# Redesigning a minibinder for OsmC, one mutant at a time

The target is osmotically inducible protein OsmC, from the Terrabacteria group.

Target sequence: MKADTINMTFENGFVGEMETPKGTVKIGSQEQGVAPYHMLFGALGSCFYATFLSVSDKMRLTFDKAEIEVSGTKRDQSPATLEQVNMTLVVYNPSNEEKLRKAAQLGARHCSIHETVSKVANIDLEVIFK

Starting minibinder: SRRERIRELLDEAEDLVNELIDLVERGASDAALDSIEDRLDVLIAEAFFALKLAKKVDDEDYSDIEARLDRVQDRLDAAEAEIRRQQ

Predicted starting complex, target first:
């Protein structure tokens, strides 16, 4: 199965744009520009949420909203590859805390970007209910 | 094939939900019930994501597999509701 092709255009400097099917993302040292690790962590967090939501829906669970924090550390080397990632999922007004915790664990297990990043970094997941 | 793989997962899940229902009827320990529930959650998720992939890449009708997966989830939900009623 083939992943979507993504195109980027840059000026002579770290200022550019990434074209997506639904719009443009600004990249680099400019207002509203994202850095490479913003995109990497954003991809991980959003992929995880999508699989978590799918499992939760299949398990017929509900909640009002969710928040995700992704942080990590890079190796002290060159290149500084990713060593540790910490993901925190906050789930508001859960229908079933125990089952939603299992859904989050299964969501991480079935997230393709999580599996991809795990080849180089340790990824810890914490789930909090409010 | 993808279909055969999903059928294998569903066969195992069906066997486990049958076992879970039997254990509930016989008053098995919470630990025994929890172990089977956990395994069922894993199998159903595996089948669910395998089915999502198969529907994307195969030009086949998977409605029979979808219905079977839904029935396994329904039976698990019913067994778990019975467990809660007994507690």
């Amino acid at each position: 199965m083939k992943a979507d092709t993504i195109n980027m255009t840059f000026e002579n400097g770290f200022v550019g744009e990434m074209e997506t099917p639904k719009g443009t993302v600004k990249i680099g040292s400019q207002e509203q520009g994202v850095a490479p690790y913003h995109m990497l962590f954003g991809a991980l967090g959003s992929c995880f949420y999508a699989t978590f939501l799918s499992v939760s829906d299949k398990m017929r669970l509900t909640f009002d909203k969710a928040e995700i924090e992704v942080s990590g550390t890079k190796r002290d080397q060159s290149p500084a590859t990713l060593e540790q990632v910490n993901m925190t999922l906050v789930v508001y007004n859960p229908s079933n805390e125990e089952k939603l915790r299992k859904a989050a664990q299964l969501g991480a297990r079935h997230c393709s970007i999580h599996e991809t990043v795990s080849k180089v970094a340790n990824i810890d997941l914490e789930v909090i209910f409010k | 094939s993808r279909r055969e793989r999903i059928r294998e997962l569903l066969d195992e899940a069906e066997d486990l939900v049958n076992e879970l229902i039997d254990l509930v009827e016989r008053g098995a320990s919470d630990a025994a019930l929890d172990s089977i529930e956990d395994r069922l959650d894993v199998l159903i998720a595996e089948a669910f994501f395998a089915l999502k992939l198969a529907k994307k890449v195969d030009d086949e009708d998977y409605s029979d597999i979808e219905a079977r997966l839904d029935r396994v989830q329904d039976r698990l939900d019913a067994a778990e509701a019975e467990i809660r009623r007994q507690q």

All structures and outcomes here are computed, not measured: a structure prediction model scored each interface, and the effects on binding are read from that.

## Ile44Tyr

Q: The starting design is the incumbent, the design each mutant must beat. What happens when Ile44, on the binder's helix 2, becomes tyrosine?

A: The Ile44Tyr replacement is predicted to weaken binding, so the incumbent stays. Both side chains rest against the target's Lys58, and the binder's Asp41 even gains contact with Met59. The contacts therefore don't explain the loss; the bulkier, more polar tyrosine may simply fit less well.

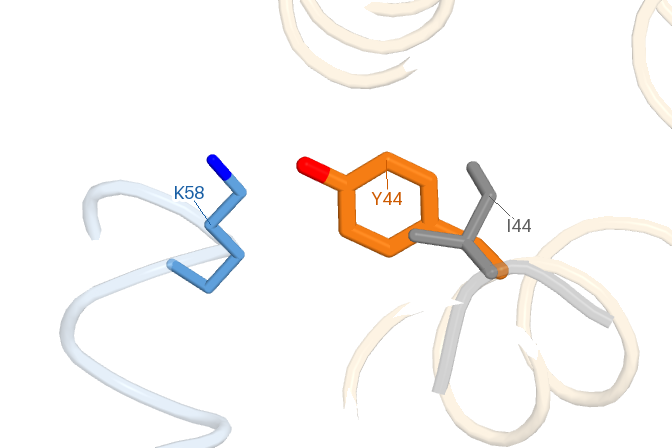
Ile44Tyr beside the target's Lys58, with the old side chain in gray, the new one in orange and the target in blue. Only one of the repeated predictions is pictured each time, with dashes for its possible hydrogen bonds; the discussion ignores those that don't recur across predictions.

## Ala45Phe, Leu69Trp and Asp77Glu

Q: Can larger side chains at 45 (helix 2) and 69 (helix 3), plus a longer acid at 77 (helix 3), improve the design?

A: With Ala45Phe, Leu69Trp and Asp77Glu together, the predicted effect is neutral, and the incumbent is kept. Ala45 touches only Leu106, while Phe45 also reaches Val55, Lys58 and Met59. Trp69 stays on Lys58, and Glu77 keeps the salt bridge to Arg60. Elsewhere, Asp70 loses its salt bridge to Lys58, which may offset the added contact.

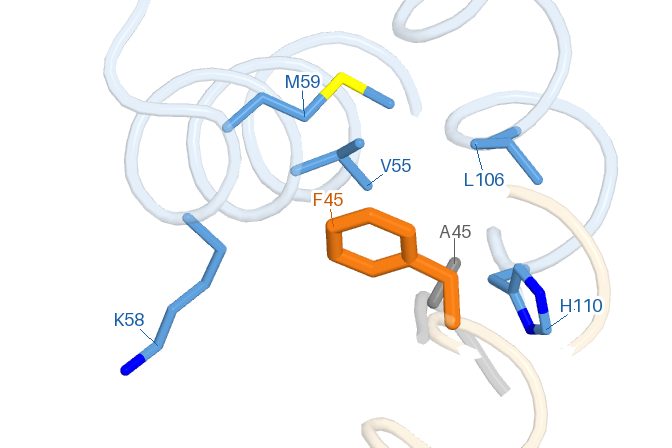
Ala45Phe among the target's Val55, Lys58, Met59, Leu106 and His110.

## Ala45Pro, Phe49Leu and Asp74Asn

Q: What if 45 becomes proline, its helix 2 neighbor Phe49 becomes leucine, and Asp74 on helix 3 becomes asparagine?

A: Predicted binding is far weaker for Ala45Pro, Phe49Leu and Asp74Asn, and the incumbent stands. The model no longer settles on a reliable placement, so there are no new contacts to read. In the incumbent, Phe49 nestles among Thr51, Ser54, Val55 and His110, and Asp74 pairs with Arg60. Proline fits poorly inside a helix, a likely contributor, but the three replacements can't be separated.

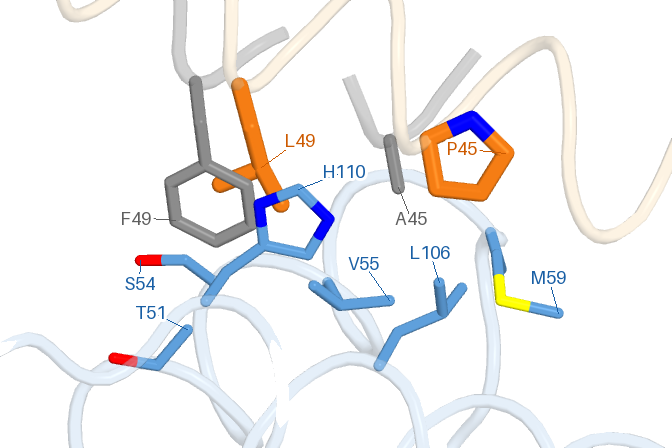
Ala45Pro and Phe49Leu near the target's Thr51, Ser54, Val55, Met59, Leu106 and His110.

## Ala45Gly, Phe49His and Gln73Arg

Q: How does the design respond to glycine at 45, histidine at 49 and arginine at 73, on helix 3?

A: Ala45Gly, Phe49His and Gln73Arg together are predicted to diminish binding severely; the incumbent remains. Again the predicted placement is unreliable. Gln73 normally lies against the target's Arg60, so an arginine there puts like charges close together. That may hurt, as may the loss of Phe49's greasy ring, but no single replacement can be blamed.

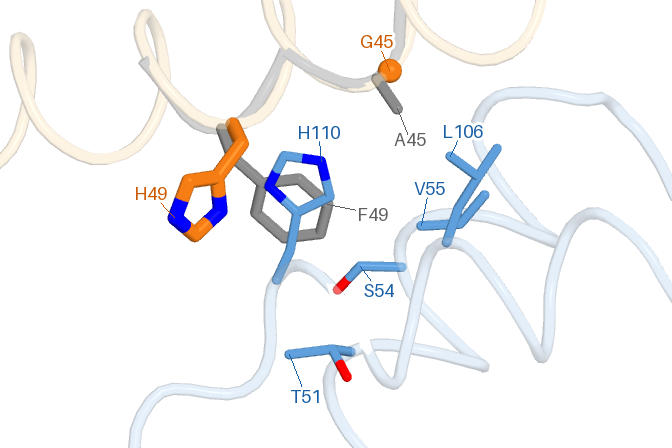
Ala45Gly and Phe49His, laid onto the earlier design's pose, near the target's Thr51, Ser54, Val55, Leu106 and His110.

## Ala45His, Lys52Arg and Asp77Glu

Q: Does histidine suit position 45, when combined with Lys52Arg on helix 2 and Asp77Glu on helix 3?

A: The predicted effect of Ala45His, Lys52Arg and Asp77Glu is strongly negative, and the incumbent is unchanged. No trustworthy arrangement emerges. Asp77Glu was tolerated in an earlier mutant, which shifts suspicion toward the other two. Lys52 has only a marginal contact with Ser54, whereas Ala45 meets greasy Leu106, where a polar histidine may be unwelcome.

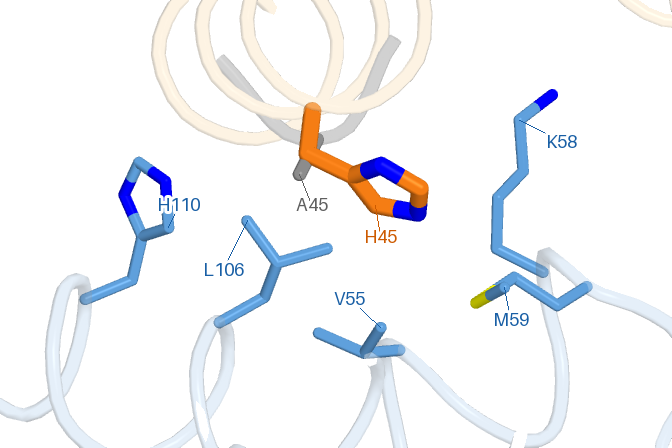
Ala45His near the target's Val55, Lys58, Met59, Leu106 and His110.

## Asp74Ala

Q: What does Asp74, on helix 3, contribute by itself?

A: The modelled interaction gets weaker with Asp74Ala, so the incumbent keeps its aspartate. Asp74 forms a salt bridge with the target's Arg60; Ala74 has no lasting contact. Ile44 and Gln73 also lose their contacts with Lys58 and Arg60. Losing a negative charge opposite an arginine is the likeliest reason.

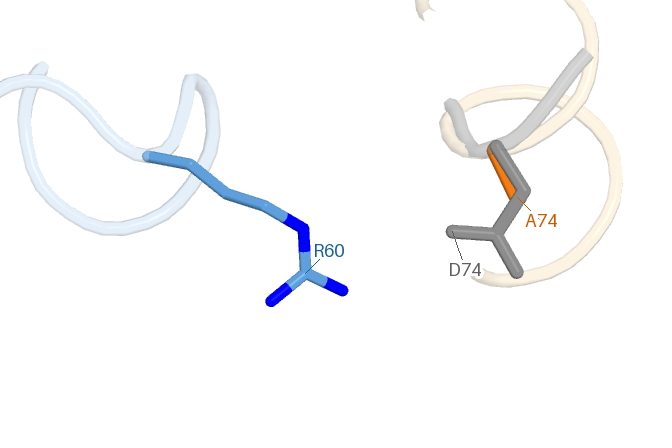
Asp74Ala opposite the target's Arg60.

## Leu53Ile and Gln73Trp

Q: Can a different greasy side chain at 53, on helix 2, and a large aromatic at 73, on helix 3, help?

A: Leu53Ile and Gln73Trp are predicted to weaken binding, and neither is carried forward. Leu53 covers the target's Met1, a contact Ile53 fails to hold. Trp73 shifts from Arg60 to Lys58, while Ile44 and Leu69 lose their hold on that same lysine. The bulky tryptophan may be crowding them out, though the pair leaves the blame shared.

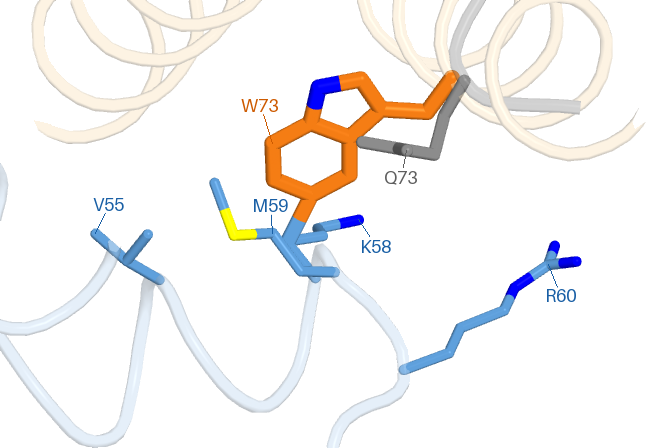
Gln73Trp near the target's Val55, Lys58, Met59 and Arg60.

## Val42Thr

Q: On helix 2, what follows from exchanging Val42 for threonine, similar in size but polar?

A: Predicted binding is stronger with Val42Thr, and this mutant becomes the new incumbent. Val42 only grazes Leu106 and Arg109, but Thr42 forms a hydrogen bond with the target's Lys102. Asp41 gives up its salt bridge to Lys102 while still touching it. The likely benefit is a polar partner for a charged lysine at little cost in size.

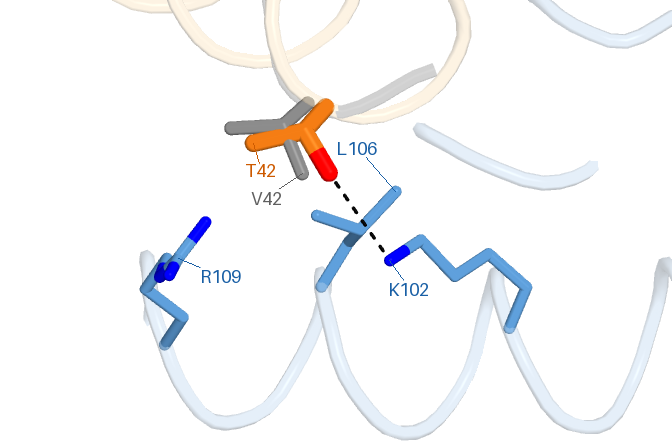
Val42Thr near the target's Lys102, Leu106 and Arg109.

## Leu53Met and Asp70Phe

Q: Now with Thr42 in place, how do methionine at 53 and phenylalanine at 70, on helix 3, perform?

A: The Leu53Met and Asp70Phe mutant is predicted to bind far more weakly, so the incumbent holds. Met53 still covers Met1. Asp70, however, had a salt bridge with Lys58, and Phe70 scarcely meets that lysine. Swapping an acid for a greasy ring beside a positive charge is the more plausible culprit, though the two were not tested apart.

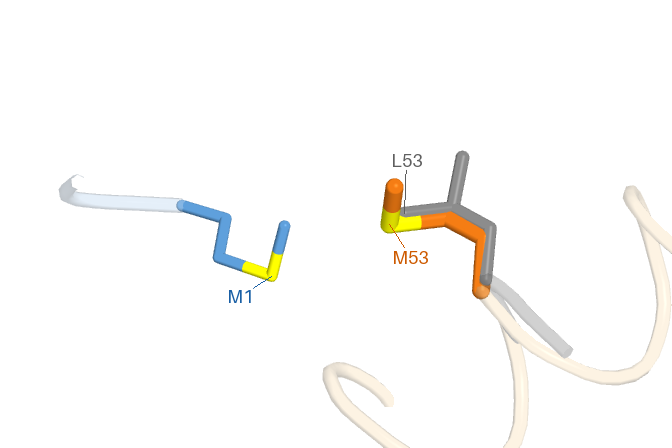
Leu53Met beside the target's Met1.

## Asp41Tyr

Q: Could tyrosine replace Asp41 on helix 2?

A: Asp41Tyr has a negative predicted effect, and the incumbent keeps Asp41. The aspartate has a salt bridge with Lys99 and touches Met59 and Lys102. Tyr41 keeps Met59 and forms a hydrogen bond with Lys99, but it carries no negative charge, and Thr42's hydrogen bond to Lys102 disappears. Among so many lysines, the missing charge probably matters.

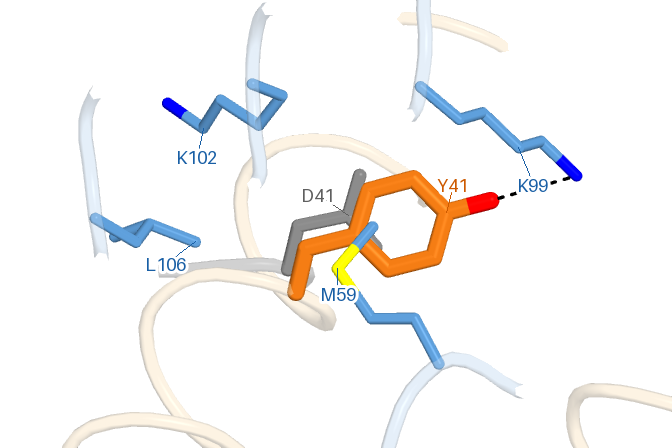
Asp41Tyr near the target's Met59, Lys99, Lys102 and Leu106.

## Glu4Gln and Ala45Ile

Q: What does isoleucine do at 45, alongside Glu4Gln on helix 1?

A: Glu4Gln with Ala45Ile is predicted to strengthen binding, and both replacements enter the new incumbent. Residue 4 has no lasting target contact before or after. Ile45 extends Ala45's contact with Leu106 to Val55, Lys58 and Met59. Phe45 reached the same four without a gain, so a better fit in size is a reasonable guess, with Glu4Gln's share unknown.

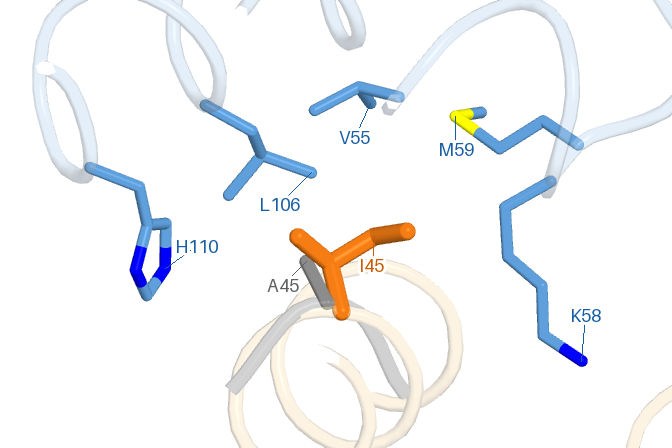
Ala45Ile among the target's Val55, Lys58, Met59, Leu106 and His110.

## Phe49Leu and Gln73Asp

Q: With Ile45 present, can helix 2 accept Phe49Leu while helix 3 gains an acid through Gln73Asp?

A: Phe49Leu and Gln73Asp make predicted binding weaker, leaving the incumbent in place. Asp73 does form salt bridges with Lys58 and Arg60, but Asp77 loses its own to Arg60. Leu49 keeps His110 and drops Thr51 and Val55. The smaller side chain probably fills that site less completely, a cost the new charge pairs don't appear to repay.

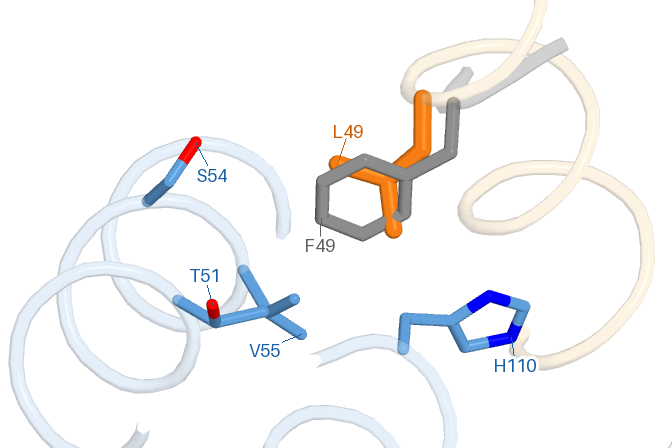
Phe49Leu near the target's Thr51, Ser54, Val55 and His110.

## Thr42Ala, Phe48Ile and Asp77Ile

Q: What if Thr42 and Phe48 on helix 2 become alanine and isoleucine, and Asp77 on helix 3 becomes isoleucine?

A: Thr42Ala, Phe48Ile and Asp77Ile are together predicted to weaken binding greatly; the incumbent survives. Ala42 loses the hydrogen bond to Lys102, and Ile77 loses the salt bridge to Arg60. Ile48 still rests on Lys58. Fewer polar and charged partners for a basic surface is a sensible reading, but the shares can't be divided.

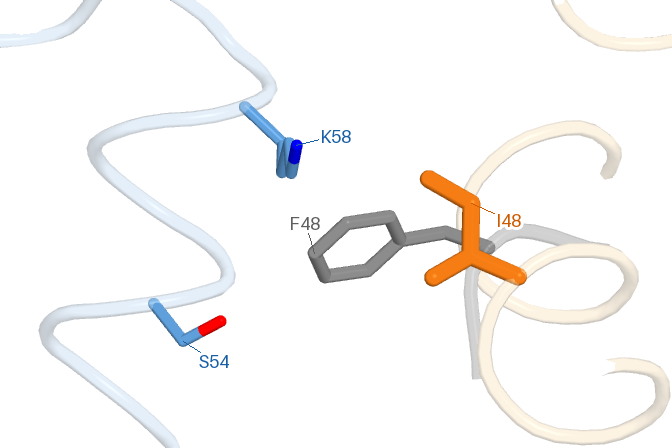
Phe48Ile near the target's Ser54 and Lys58.

## Ile45Tyr, Lys52Arg and Leu53Lys

Q: Still on helix 2, how do tyrosine at 45, arginine at 52 and lysine at 53 fare together?

A: The modelled interaction becomes far weaker with Ile45Tyr, Lys52Arg and Leu53Lys, and the incumbent stays. The model gives no dependable placement. At stake are Ile45's contacts with Val55, Lys58, Met59 and Leu106, and Leu53's with Met1. A charged lysine is a poor substitute for leucine against methionine, which may be part of the problem.

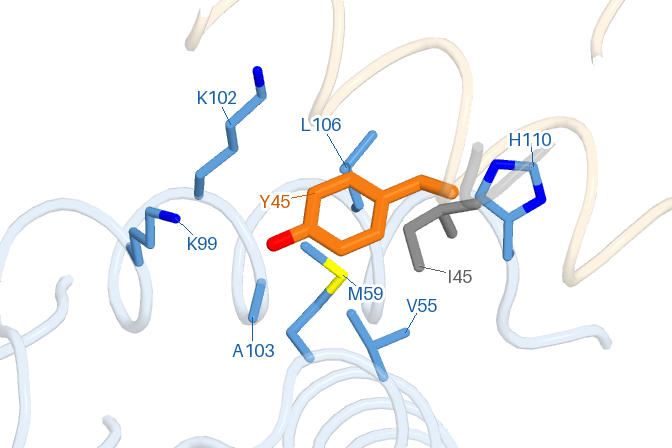
Ile45Tyr near the target's Val55, Met59, Lys99, Lys102, Ala103, Leu106 and His110.

## Glu46Ala and Leu69Ile

Q: Are Glu46 on helix 2 and Leu69 on helix 3 pulling their weight?

A: Glu46Ala and Leu69Ile leave predicted binding essentially unchanged, and the incumbent is retained. Glu46 only skims Arg109 and His110, and Ala46 still brushes His110. Ile69 has a looser hold on Lys58 than Leu69, while Gln73 regains Arg60. Glu46 probably contributes little in this pose, so little is lost.

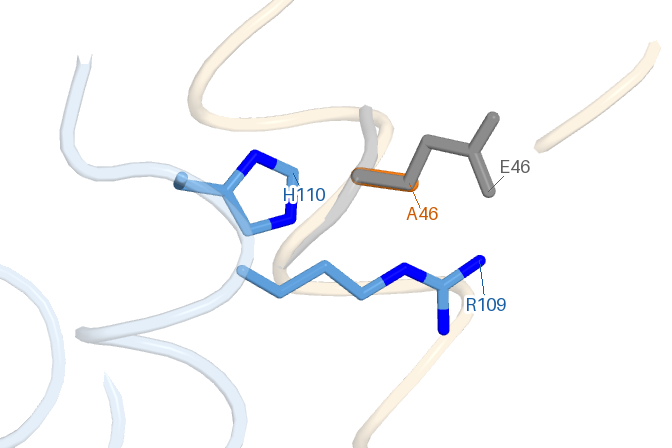
Glu46Ala near the target's Arg109 and His110.

## Glu80Asp

Q: Does shortening the acid at 80, on helix 3, make a difference?

A: Glu80Asp is predicted to be neutral, and the incumbent keeps Glu80. Asp80 loses the salt bridge to Lys99, but the binder's Glu37 picks one up with the same lysine. That exchange of one negative partner for another may explain the even result.

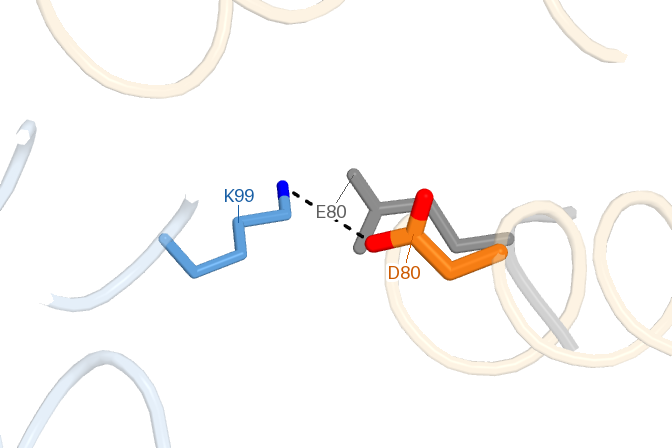
Glu80Asp beside the target's Lys99.

## Thr42Val and Ile45Ala

Q: What if positions 42 and 45, both on helix 2, return to their original valine and alanine?

A: Thr42Val and Ile45Ala are predicted to diminish binding, so the incumbent keeps Thr42 and Ile45. Val42 loses the hydrogen bond to Lys102, and Ala45 shrinks back to Leu106 alone. Asp41 regains a salt bridge with Lys102, evidently without making up the difference. The result agrees with the earlier predicted gains at both positions.

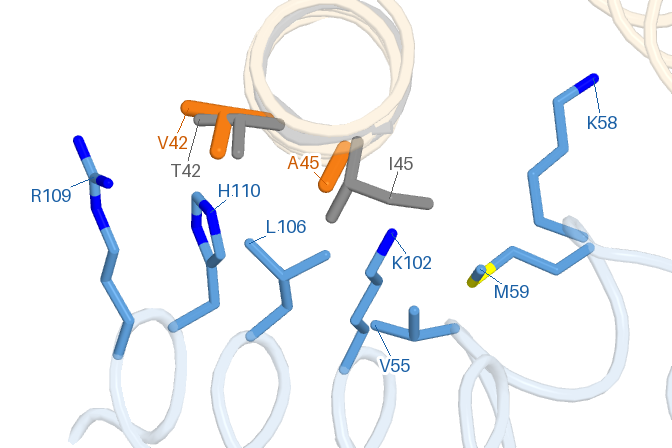
Thr42Val and Ile45Ala near the target's Val55, Lys58, Met59, Lys102, Leu106, Arg109 and His110.

## Asn18Asp, Glu46Asp and Glu80Asp

Q: What do three aspartates do together, at 18 on helix 1, 46 on helix 2 and 80 on helix 3?

A: Asn18Asp, Glu46Asp and Glu80Asp are predicted to boost binding, and all three join the new incumbent. Asp46 forms a salt bridge with Arg109 and a hydrogen bond with His110, where Glu46 made only faint contact. Asp80 keeps the salt bridge to Lys99, and Glu37 adds another. Residue 18 has no lasting target contact. As Glu80Asp alone was neutral, Asp46 is the likeliest source, but Asn18Asp is untested alone.

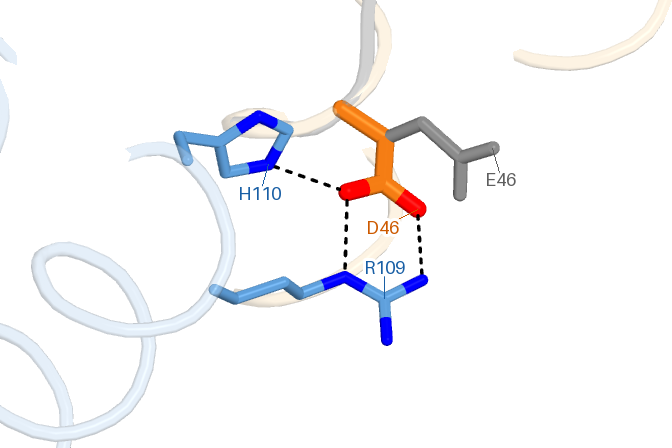
Glu46Asp near the target's Arg109 and His110.

## The final design

That mutant is the overall best, and its predicted binding is far stronger than the starting design's. It carries Glu4Gln, Asn18Asp, Val42Thr, Ala45Ile, Glu46Asp and Glu80Asp.

Final minibinder: SRRQRIRELLDEAEDLVDELIDLVERGASDAALDSIEDRLDTLIIDAFFALKLAKKVDDEDYSDIEARLDRVQDRLDAADAEIRRQQ

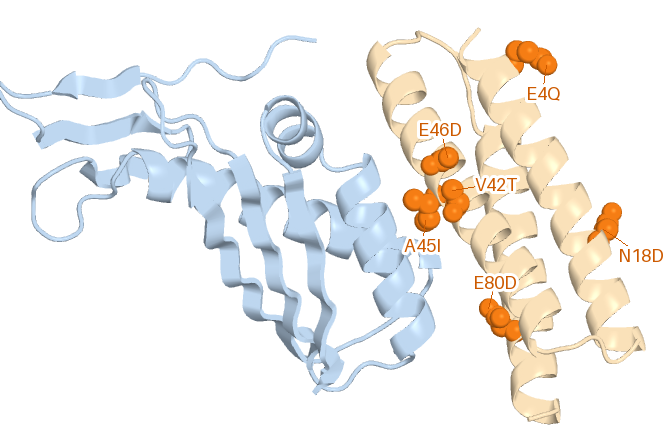
The whole final complex, with the target in pale blue, the binder in pale orange and the side chains that differ from the start as orange spheres.

## What this target wants from a binder

The predictions favor a negatively charged binder face against OsmC's lysines and arginines. Asp74, facing Arg60, and Asp41, facing Lys99, have the clearest support, since replacing either alone weakens predicted binding. Asp70 and Asp77 seem to play similar parts, though only combined replacements tested them; glutamate looks tolerable at 77. Position 80 accepts either acid. Aspartate looks promising at 46.

Between the charges, helix 2 needs well-fitted greasy side chains. Isoleucine is the best choice seen at 45, where phenylalanine brings no gain and mutants with proline, glycine, histidine or tyrosine do badly. Keep Phe49, Leu53 and Ile44; the evidence is direct only for Ile44. Threonine at 42 is favored for its hydrogen bond to Lys102. Position 69 seems forgiving, while at 73 no mutant with arginine, tryptophan or aspartate beats glutamine.

Avoid removing acids that face Arg60 or Lys99, adding positive charge beside the basic patch, or assuming that more contact improves the prediction. One spot remains unexplored: Asp34 lies near the target's Glu98, a like-charge pairing that a neutral or positive side chain might relieve.